Designing a minibinder against an Oscillospiraceae helix-turn-helix protein

The surface that this binder covers on its target, a helix-turn-helix protein from Oscillospiraceae, has two parts. One is the start of the chain and the first helix. The other is a tyrosine-rich stretch farther along, dotted with small polar and positively charged side chains.

Target sequence: MQINYILLGQRIRAFRTKKGITQMELAERIDRSAAYMSYVETAYKFCSLDTLVRVANELNVSTDDLLIDSLTNTIKASNHEFTAILSDCSDYEMRVLLDIVKATKQAMREYKYLTRANRR

Starting binder, 94 residues: GLAAERRAYRELNEAITAAMSDESDEPPDEDGAKTLAEISQELSELAAGDTEGVPERVASILRRLRRVLANLPPSDPKREALLEGMKAFIAVFQ

The predicted pose of the binder on its target:
């Protein structure tokens, strides 16, 4: 699978803007110019893996967060939102949520099975 | 066959990626750079097996790539590398 640099640049801009820093500030932190950072965000230039890792580290995100649109395993895409939702849960809240998730998953599998079993 | 065609998509995309990987501050030809980024995305889709409309998509890629090459200065090192990539690509689809 090859990288979609257009979507990568858009995600870099989105995470940078959410963190509240300018292109110049991010560029300085990764030892590049503001012009270069603009080219990467607009996909007028394709960054190296080293630059991608530096950007991920400075934005406090994973490289998977930046590359999600190029990855084939969509399960990892949803894990970060799930983790964010769970990050402030108490032990009690976590237990309740896990029980609900398990029950819902089981119900979805049972419903599918029962739908097949209703054939005459 | 189809394996050779998929390899050709990936190899042309590698040539484009190399041309786009200039980390200097030199301003890019923005229209050319945008076109190459779009071709790169389309080649990735073709290599992954999204093959609807392949003859028309291949023709469009070649037309756009020729236009990018025509607009590059004769001395630009990206010109020769992209030309070589394009010639190898054409050889598979003739």
């Amino acid at each position: 699978m090859q990288i979609n640099y257009i979507l990568l640049g858009q995600r870099i801009r989105a995470f940078r803007t959410k963190k509240g820093i300018t292109q110049m500030e991010l560029a300085e932190r990764i030892d590049r110019s503001a012009a270069y950072m603009s080219y990467v965000e607009t996909a007028y230039k394709f960054c190296s893996l080293d630059t991608l890792v530096r950007v991920a580290n400075e934005l406090n995100v994973s490289t998977d967060d930046l590359l999600i649109d190029s990855l084939t395993n969509t399960i990892k895409a949803s894990n970060h939102e799930f983790t964010a939702i769970l990050s402030d849960c108490s032990d009690y809240e976590m237990r309740v949520l896990l029980d609900i998730v398990k029950a819902t998953k089981q119900a979805m599998r049972e419903y599918k099975y029962l739908t097949r079993a209703n054939r005459r | 066959g189809l394996a050779a065609e998929r390899r050709a998509y990936r190899e042309l995309n590698e040539a484009i990626t190399a041309a786009m990987s200039d980390e200097s501050d030199e301003p890019p030809d923005e229209d050319g750079a945008k076109t190459l980024a779009e071709i790169s995305q389309e080649l990735s889709e073709l290599a992954a097996g999204d093959t609807e409309g392949v003859p028309e998509r291949v023709a469009s890629i070649l037309r756009r790539l020729r236009r990018v090459l025509a607009n590059l200065p004769p001395s630009d090192p990206k010109r020769e590398a992209l030309l070589e990539g394009m010639k190898a690509f054409i050889a598979v689809f003739q």

The binder's first two helices lie against target Q2, N4, I6, Y44 and F46, while the acidic loop between them reaches target R32, S33, Y36, Y39, K45, S48 and T51. All structures and binding effects described here come from computation, and none has been measured in a laboratory. Every substitution is in the binder, and each mutant is made from and compared with the current lead, initially the starting design.

1. The E23M and K34P mutant ranks far worse and has no reliable pose. In the current lead, binder loop residue E23 forms a salt bridge with target R32 and hydrogen bonds with target Y36, S48 and T51, a network methionine cannot reproduce. K34 only grazes target Y44, but proline lacks the backbone NH that a helix uses and may distort helix 2. Either substitution could be responsible.

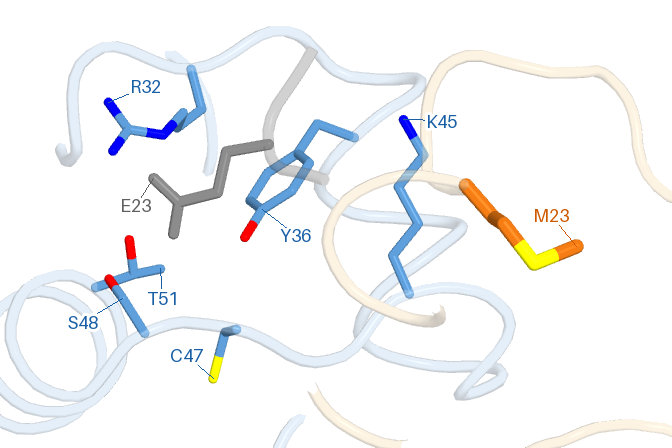
E23M laid onto the current lead's pose near target R32, Y36, S48 and T51, with the old side chain gray, the new one orange and target residues blue. The close-ups each come from a single predicted structure, whose polar contacts are dashed; the text follows the consensus of the predictions, so the two can differ.

2. Together, D22P and S24G are predicted to diminish binding. Binder D22 holds target K45 through a salt bridge and a backbone hydrogen bond, and proline keeps neither. G24 retains serine's backbone bond to that lysine, which points tentatively to position 22 as the cause. A new salt bridge from binder E26 to target K45 apparently does not compensate.

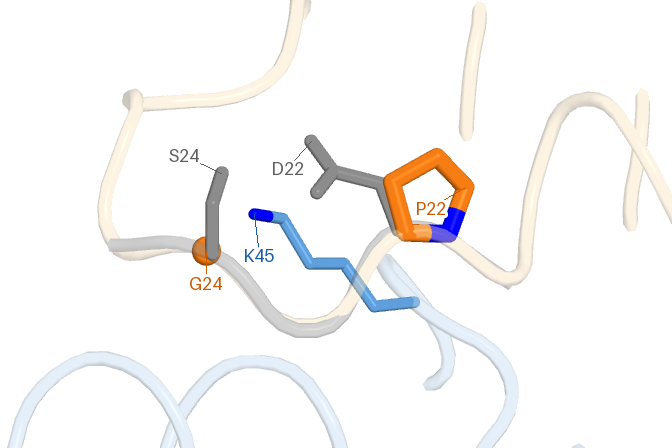
S24G and D22P beside target K45.

3. With S24E and A33S, the binder ranks far worse, and its placement becomes uncertain. Binder S24 bonds to target K45 through its backbone, while A33 in helix 2 rests against target Y44. Another negative charge might disturb the already acidic loop, but there are no trustworthy new contacts to test that idea.

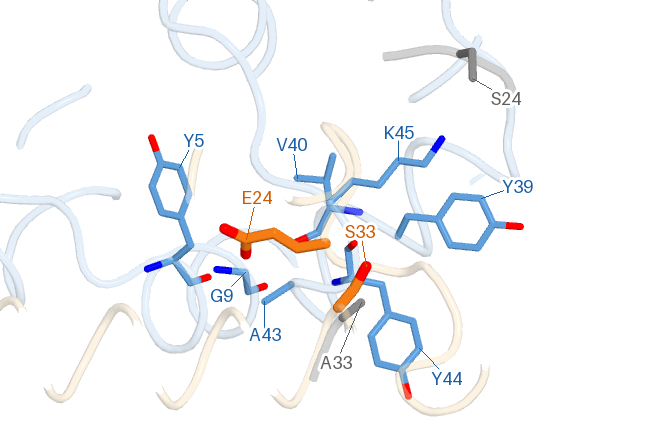
A33S and S24E laid onto the current lead's pose near target Y39, Y44 and K45.

4. The mutant carrying T17V and E30R is predicted to bind more tightly and becomes the current lead. In helix 1, threonine lies against target F46, whereas valine reaches both F46 and Y5. Exchanging a hydroxyl for a methyl group at nearly constant size plausibly suits these aromatic neighbors. In helix 2, arginine leans on target Y44 just as glutamate does.

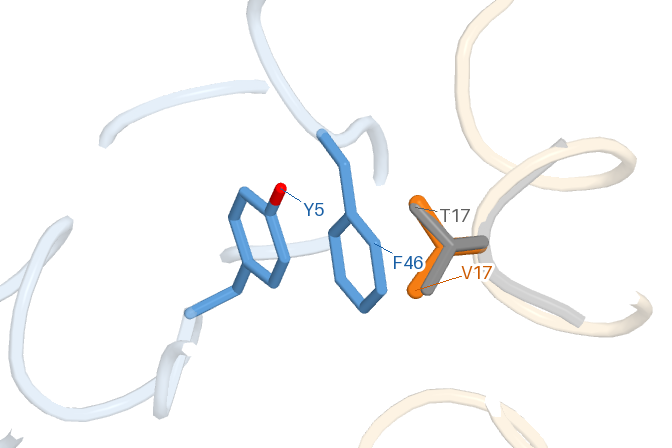
T17V beside target Y5 and F46.

5. Q41A and S44V are predicted to boost binding, so both join T17V and E30R in the current lead. Both sit in helix 2. Alanine gives up most of glutamine's contact with target N4 and I6, and valine trades serine's hydrogen bond to the backbone of target Q2 for packing against that residue. Compact side chains that favor nonpolar contact may fit better here, though the two contributions cannot be separated.

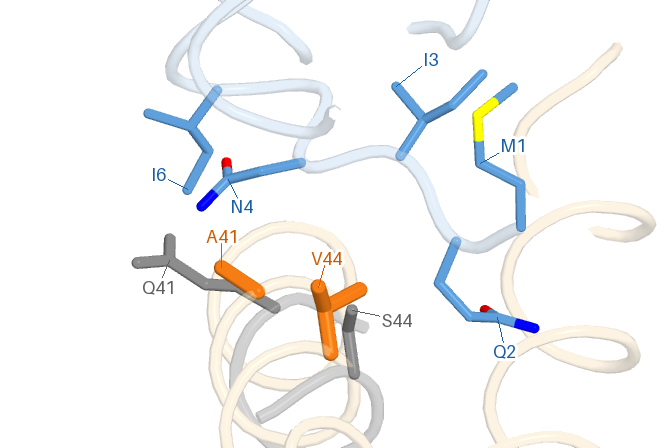
S44V and Q41A near target Q2, N4 and I6.

6. E45A with M86F leaves predicted binding essentially unchanged, and neither is kept. These binder positions, in helices 2 and 4, make no lasting contact with the target before or after, which probably explains why such different side chains are tolerated.

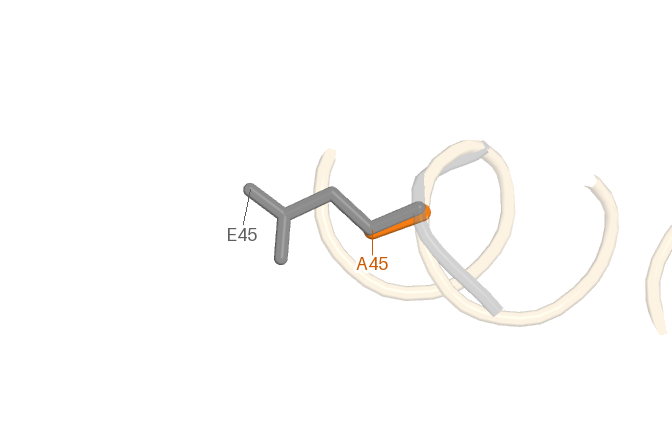
E45A, with no target residue close enough to draw.

7. The G1S and R30E mutant ranks about level with the current lead, which stays in place. Binder position 1 has no persistent target contact, and position 30 lies against target Y44 with either charge. Since restoring glutamate makes little difference, T17V is the likelier source of the gain in mutant 4.

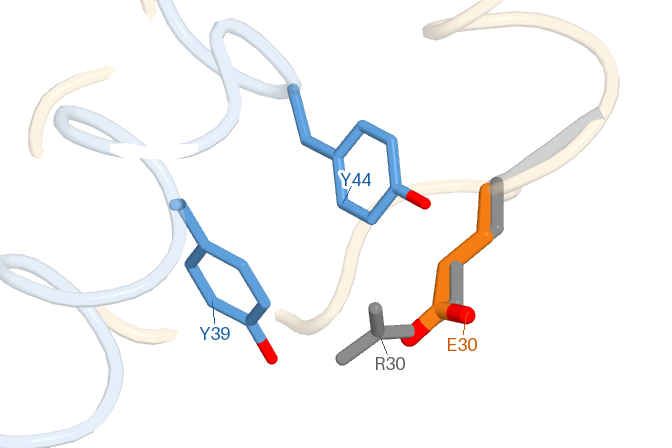
R30E near target Y39 and Y44.

8. Combining A33S with I90R has no clear effect on predicted binding, so the pair is set aside. Binder S33 keeps alanine's contact with target Y44 and adds a hydrogen bond to its backbone, while position 90 in helix 4 stays out of the interface. An extra hydrogen bond need not bring a gain. Tolerance of serine also casts suspicion on S24E in mutant 3, although the background differs.

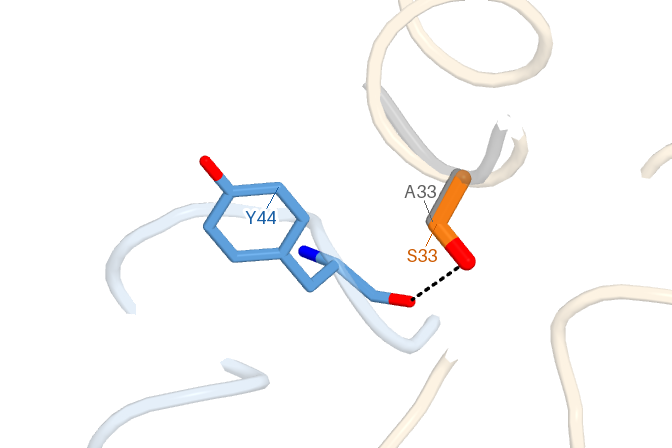
A33S beside target Y44.

9. E26L and E38D yield a mutant that ranks far worse, with no dependable pose. Binder E26 bonds to target K45 through its backbone, and E38 merely brushes target I6, so the old contacts do not explain the severity. Leucine might change the loop's preferred shape, or aspartate, a poorer helix former than glutamate, might weaken helix 2.

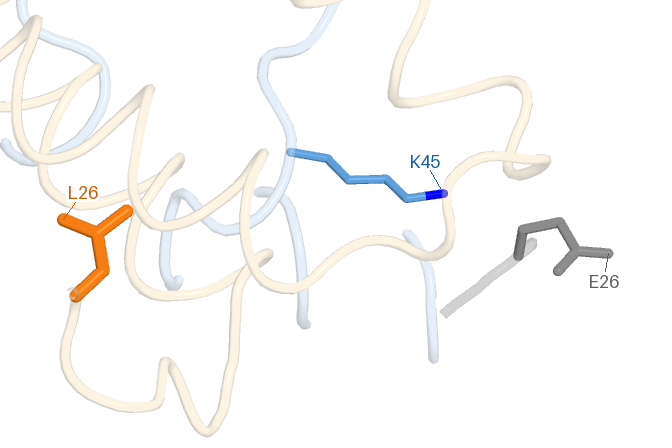
E26L laid onto the current lead's pose beside target K45.

10. Pairing E23M with P28Y ranks far worse and leaves the pose unresolved. Methionine removes the carboxylate that engages target R32, Y36, S48 and T51, while tyrosine replaces a loop proline resting on target Y39. Both E23M mutants fare similarly, which implicates the glutamate, although neither tests it alone.

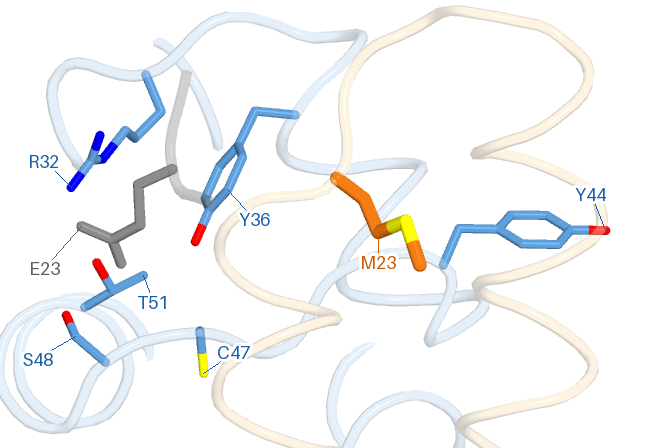
E23M laid onto the current lead's pose near target R32, Y36, S48 and T51.

11. The M20L and A33R mutant is predicted to bind far more weakly. Binder M20 in helix 1 spans target Y44 and F46. Branched leucine keeps the packing and backbone hydrogen bond with F46 but loses Y44. Binder R33 lies against that tyrosine and bonds to its backbone, yet the loop shifts: D22 loses its backbone bond to target K45, and E23 its packing on target Y36. Leucine's shorter reach or arginine's bulk could be the cause.

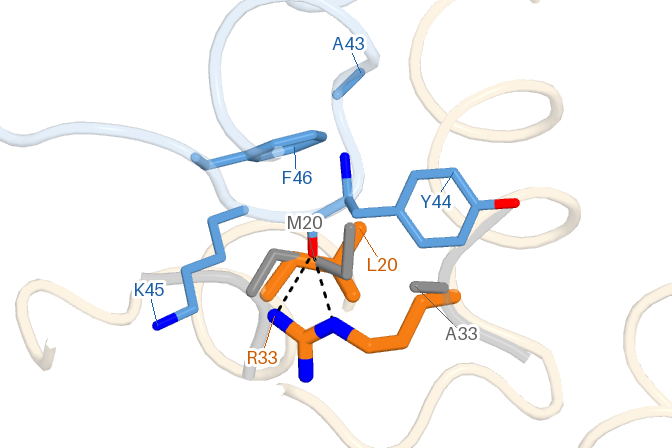
M20L and A33R near target Y44, K45 and F46.

12. D22N with S24A is predicted to diminish binding. Both binder positions keep their backbone hydrogen bonds to target K45, but neutral asparagine cannot form aspartate's salt bridge. With the side-chain shape nearly preserved, this suggests that charge matters at position 22, though S24A may contribute.

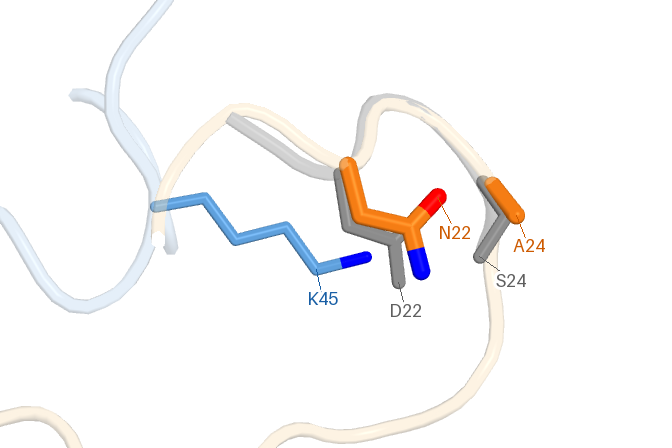
D22N and S24A beside target K45.

13. Introducing P28I and E52D makes the binder rank worse. Isoleucine loses proline's contact with target Y39, and position 52, in another binder loop, stays clear of the target. Binder E23 also lets go of target R32 and Y36, which D25 takes over. This rearrangement suggests that proline's rigid ring helps position the whole acidic loop.

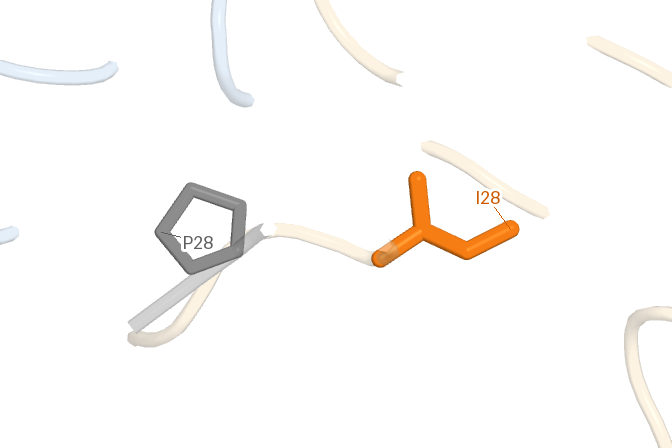
P28I, with the old binder laid onto the new pose and no target residue close enough to draw.

14. The P28F and V44I mutant is predicted to bind more weakly. Binder I44 extends valine's contact with target Q2 to I3 and N4, but F28 makes no lasting target contact. Both isoleucine and phenylalanine at position 28 lose target Y39, so the missing proline is the likelier cause and may mask any effect of V44I.

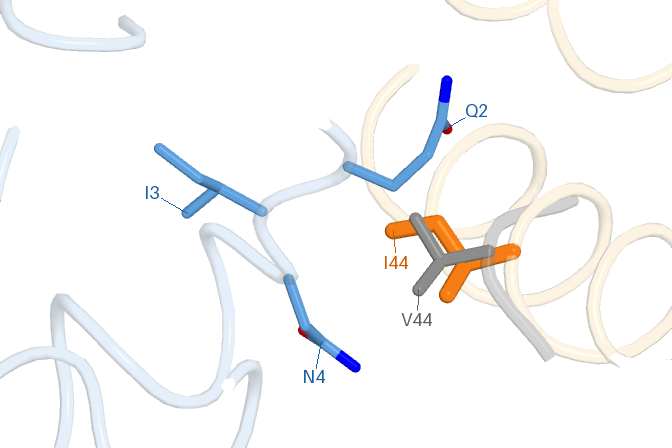
V44I near target Q2, I3 and N4.

15. For D25A with E52S, predicted binding is far weaker. Alanine loses aspartate's hydrogen bond to target S33, and its backbone bonds to target K45 instead. Despite new contacts from binder P27, the loop gives up D22's salt bridge and S24's backbone bond to target K45, along with E23's bond to the backbone of target S48. Since position 52 stays out of contact, D25 probably helps hold the loop in register.

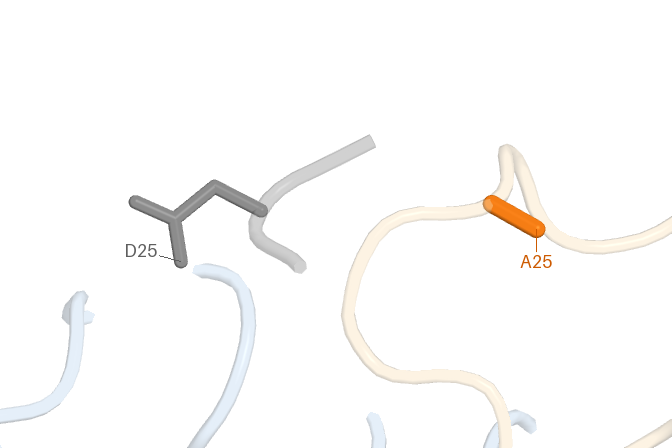
D25A, with the old binder laid onto the new pose and no target residue close enough to draw.

16. S21M plus D22W ranks worse. In the loop, methionine settles against target C47 and S48, where serine only skims target F46. Tryptophan lies along target K45 without aspartate's salt bridge or backbone bond, and binder E23 loses its bond to the backbone of target S48. The added packing seems a poor exchange for these polar interactions.

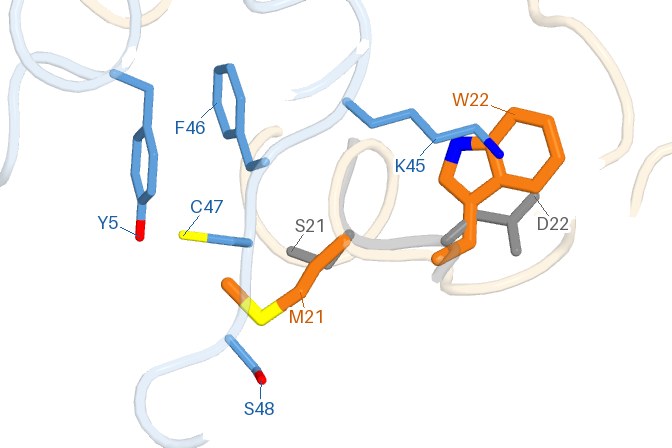
D22W and S21M near target K45, C47 and S48.

17. D22Y and P27Y are predicted to diminish binding greatly. Binder Y22 scarcely reaches target K45, and E23 loses its hydrogen bond to target Y36. Position 27 only grazes target Y39 with either residue. Every mutant that replaces D22 loses its salt bridge and ranks worse, though removing a loop proline may add to the cost here.

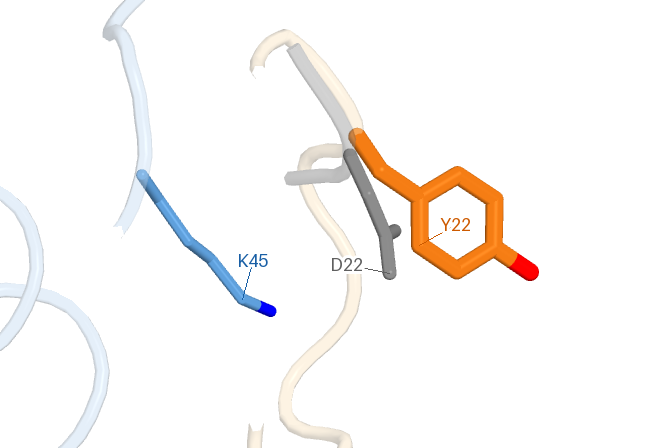
D22Y beside target K45.

18. The binder with E38Y and A41N is predicted to bind more weakly. In helix 2, tyrosine remains as marginal to target I6 as glutamate is, and asparagine gains a hydrogen bond to target N4. The contacts do not explain the decline, though asparagine is less favorable in a helix than alanine.

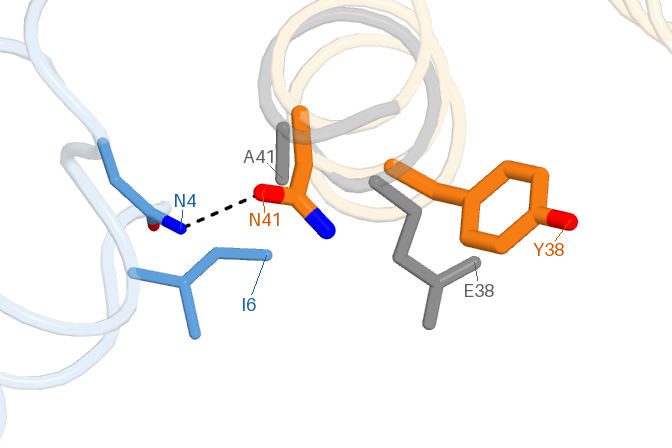
A41N and E38Y near target N4 and I6.

19. N13S together with P27Y ranks worse. Binder N13 in helix 1 packs against and hydrogen bonds to target Q2, whereas the shorter serine only brushes target M1. Binder R10 also loses target Q2, and V17 loses target Y5. Although Y27 now rests on target Y39, the looser hold of helix 1 probably outweighs it.

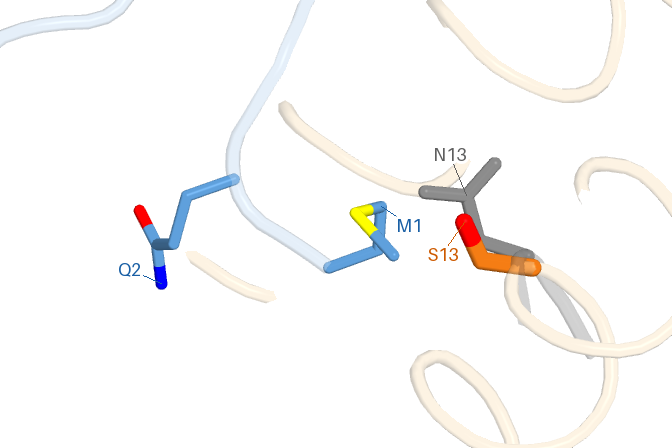
N13S near target M1 and Q2.

The best design overall is mutant 5, carrying T17V, E30R, Q41A and S44V. It ranks far better than the starting design, and its interface is predicted with confidence.

Final binder: GLAAERRAYRELNEAIVAAMSDESDEPPDRDGAKTLAEISAELVELAAGDTEGVPERVASILRRLRRVLANLPPSDPKREALLEGMKAFIAVFQ

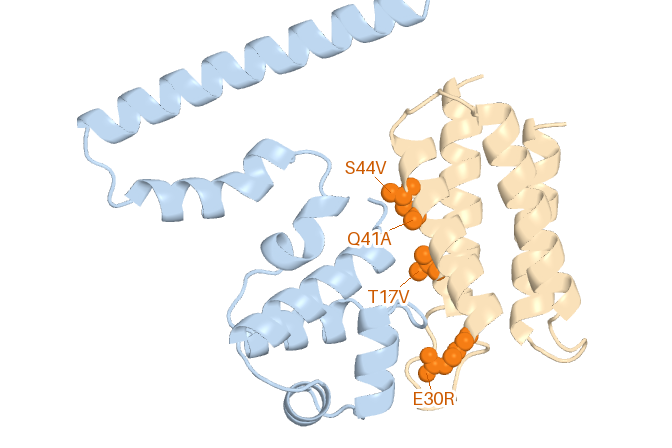
The final complex, with the target pale blue, the binder pale orange and side chains that differ from the start as orange spheres.

Against this target, the predictions favor nonpolar packing from two helices, joined by a precisely shaped acidic loop. On the binder's helices, they favor valine at 17 against target Y5 and F46, methionine at 20 across target Y44 and F46, and asparagine at 13 for target Q2. Compact A41 and V44 suit the start of the target chain as a pair. Position 33 accepts alanine or serine, and position 30 accepts either charge.

In the binder's loop, the predictions favor D22 for target K45, E23 for the polar site formed by target R32, Y36, S48 and T51, D25 for target S33, and P28 against target Y39. Because substitutions come in pairs, these individual preferences remain inferences. The predictions argue against neutralizing the loop's acids, replacing its prolines with bulky residues, or putting proline or arginine near the helix 2 contact with target Y44. A new contact is unlikely to help if it costs the loop its existing hold on the target.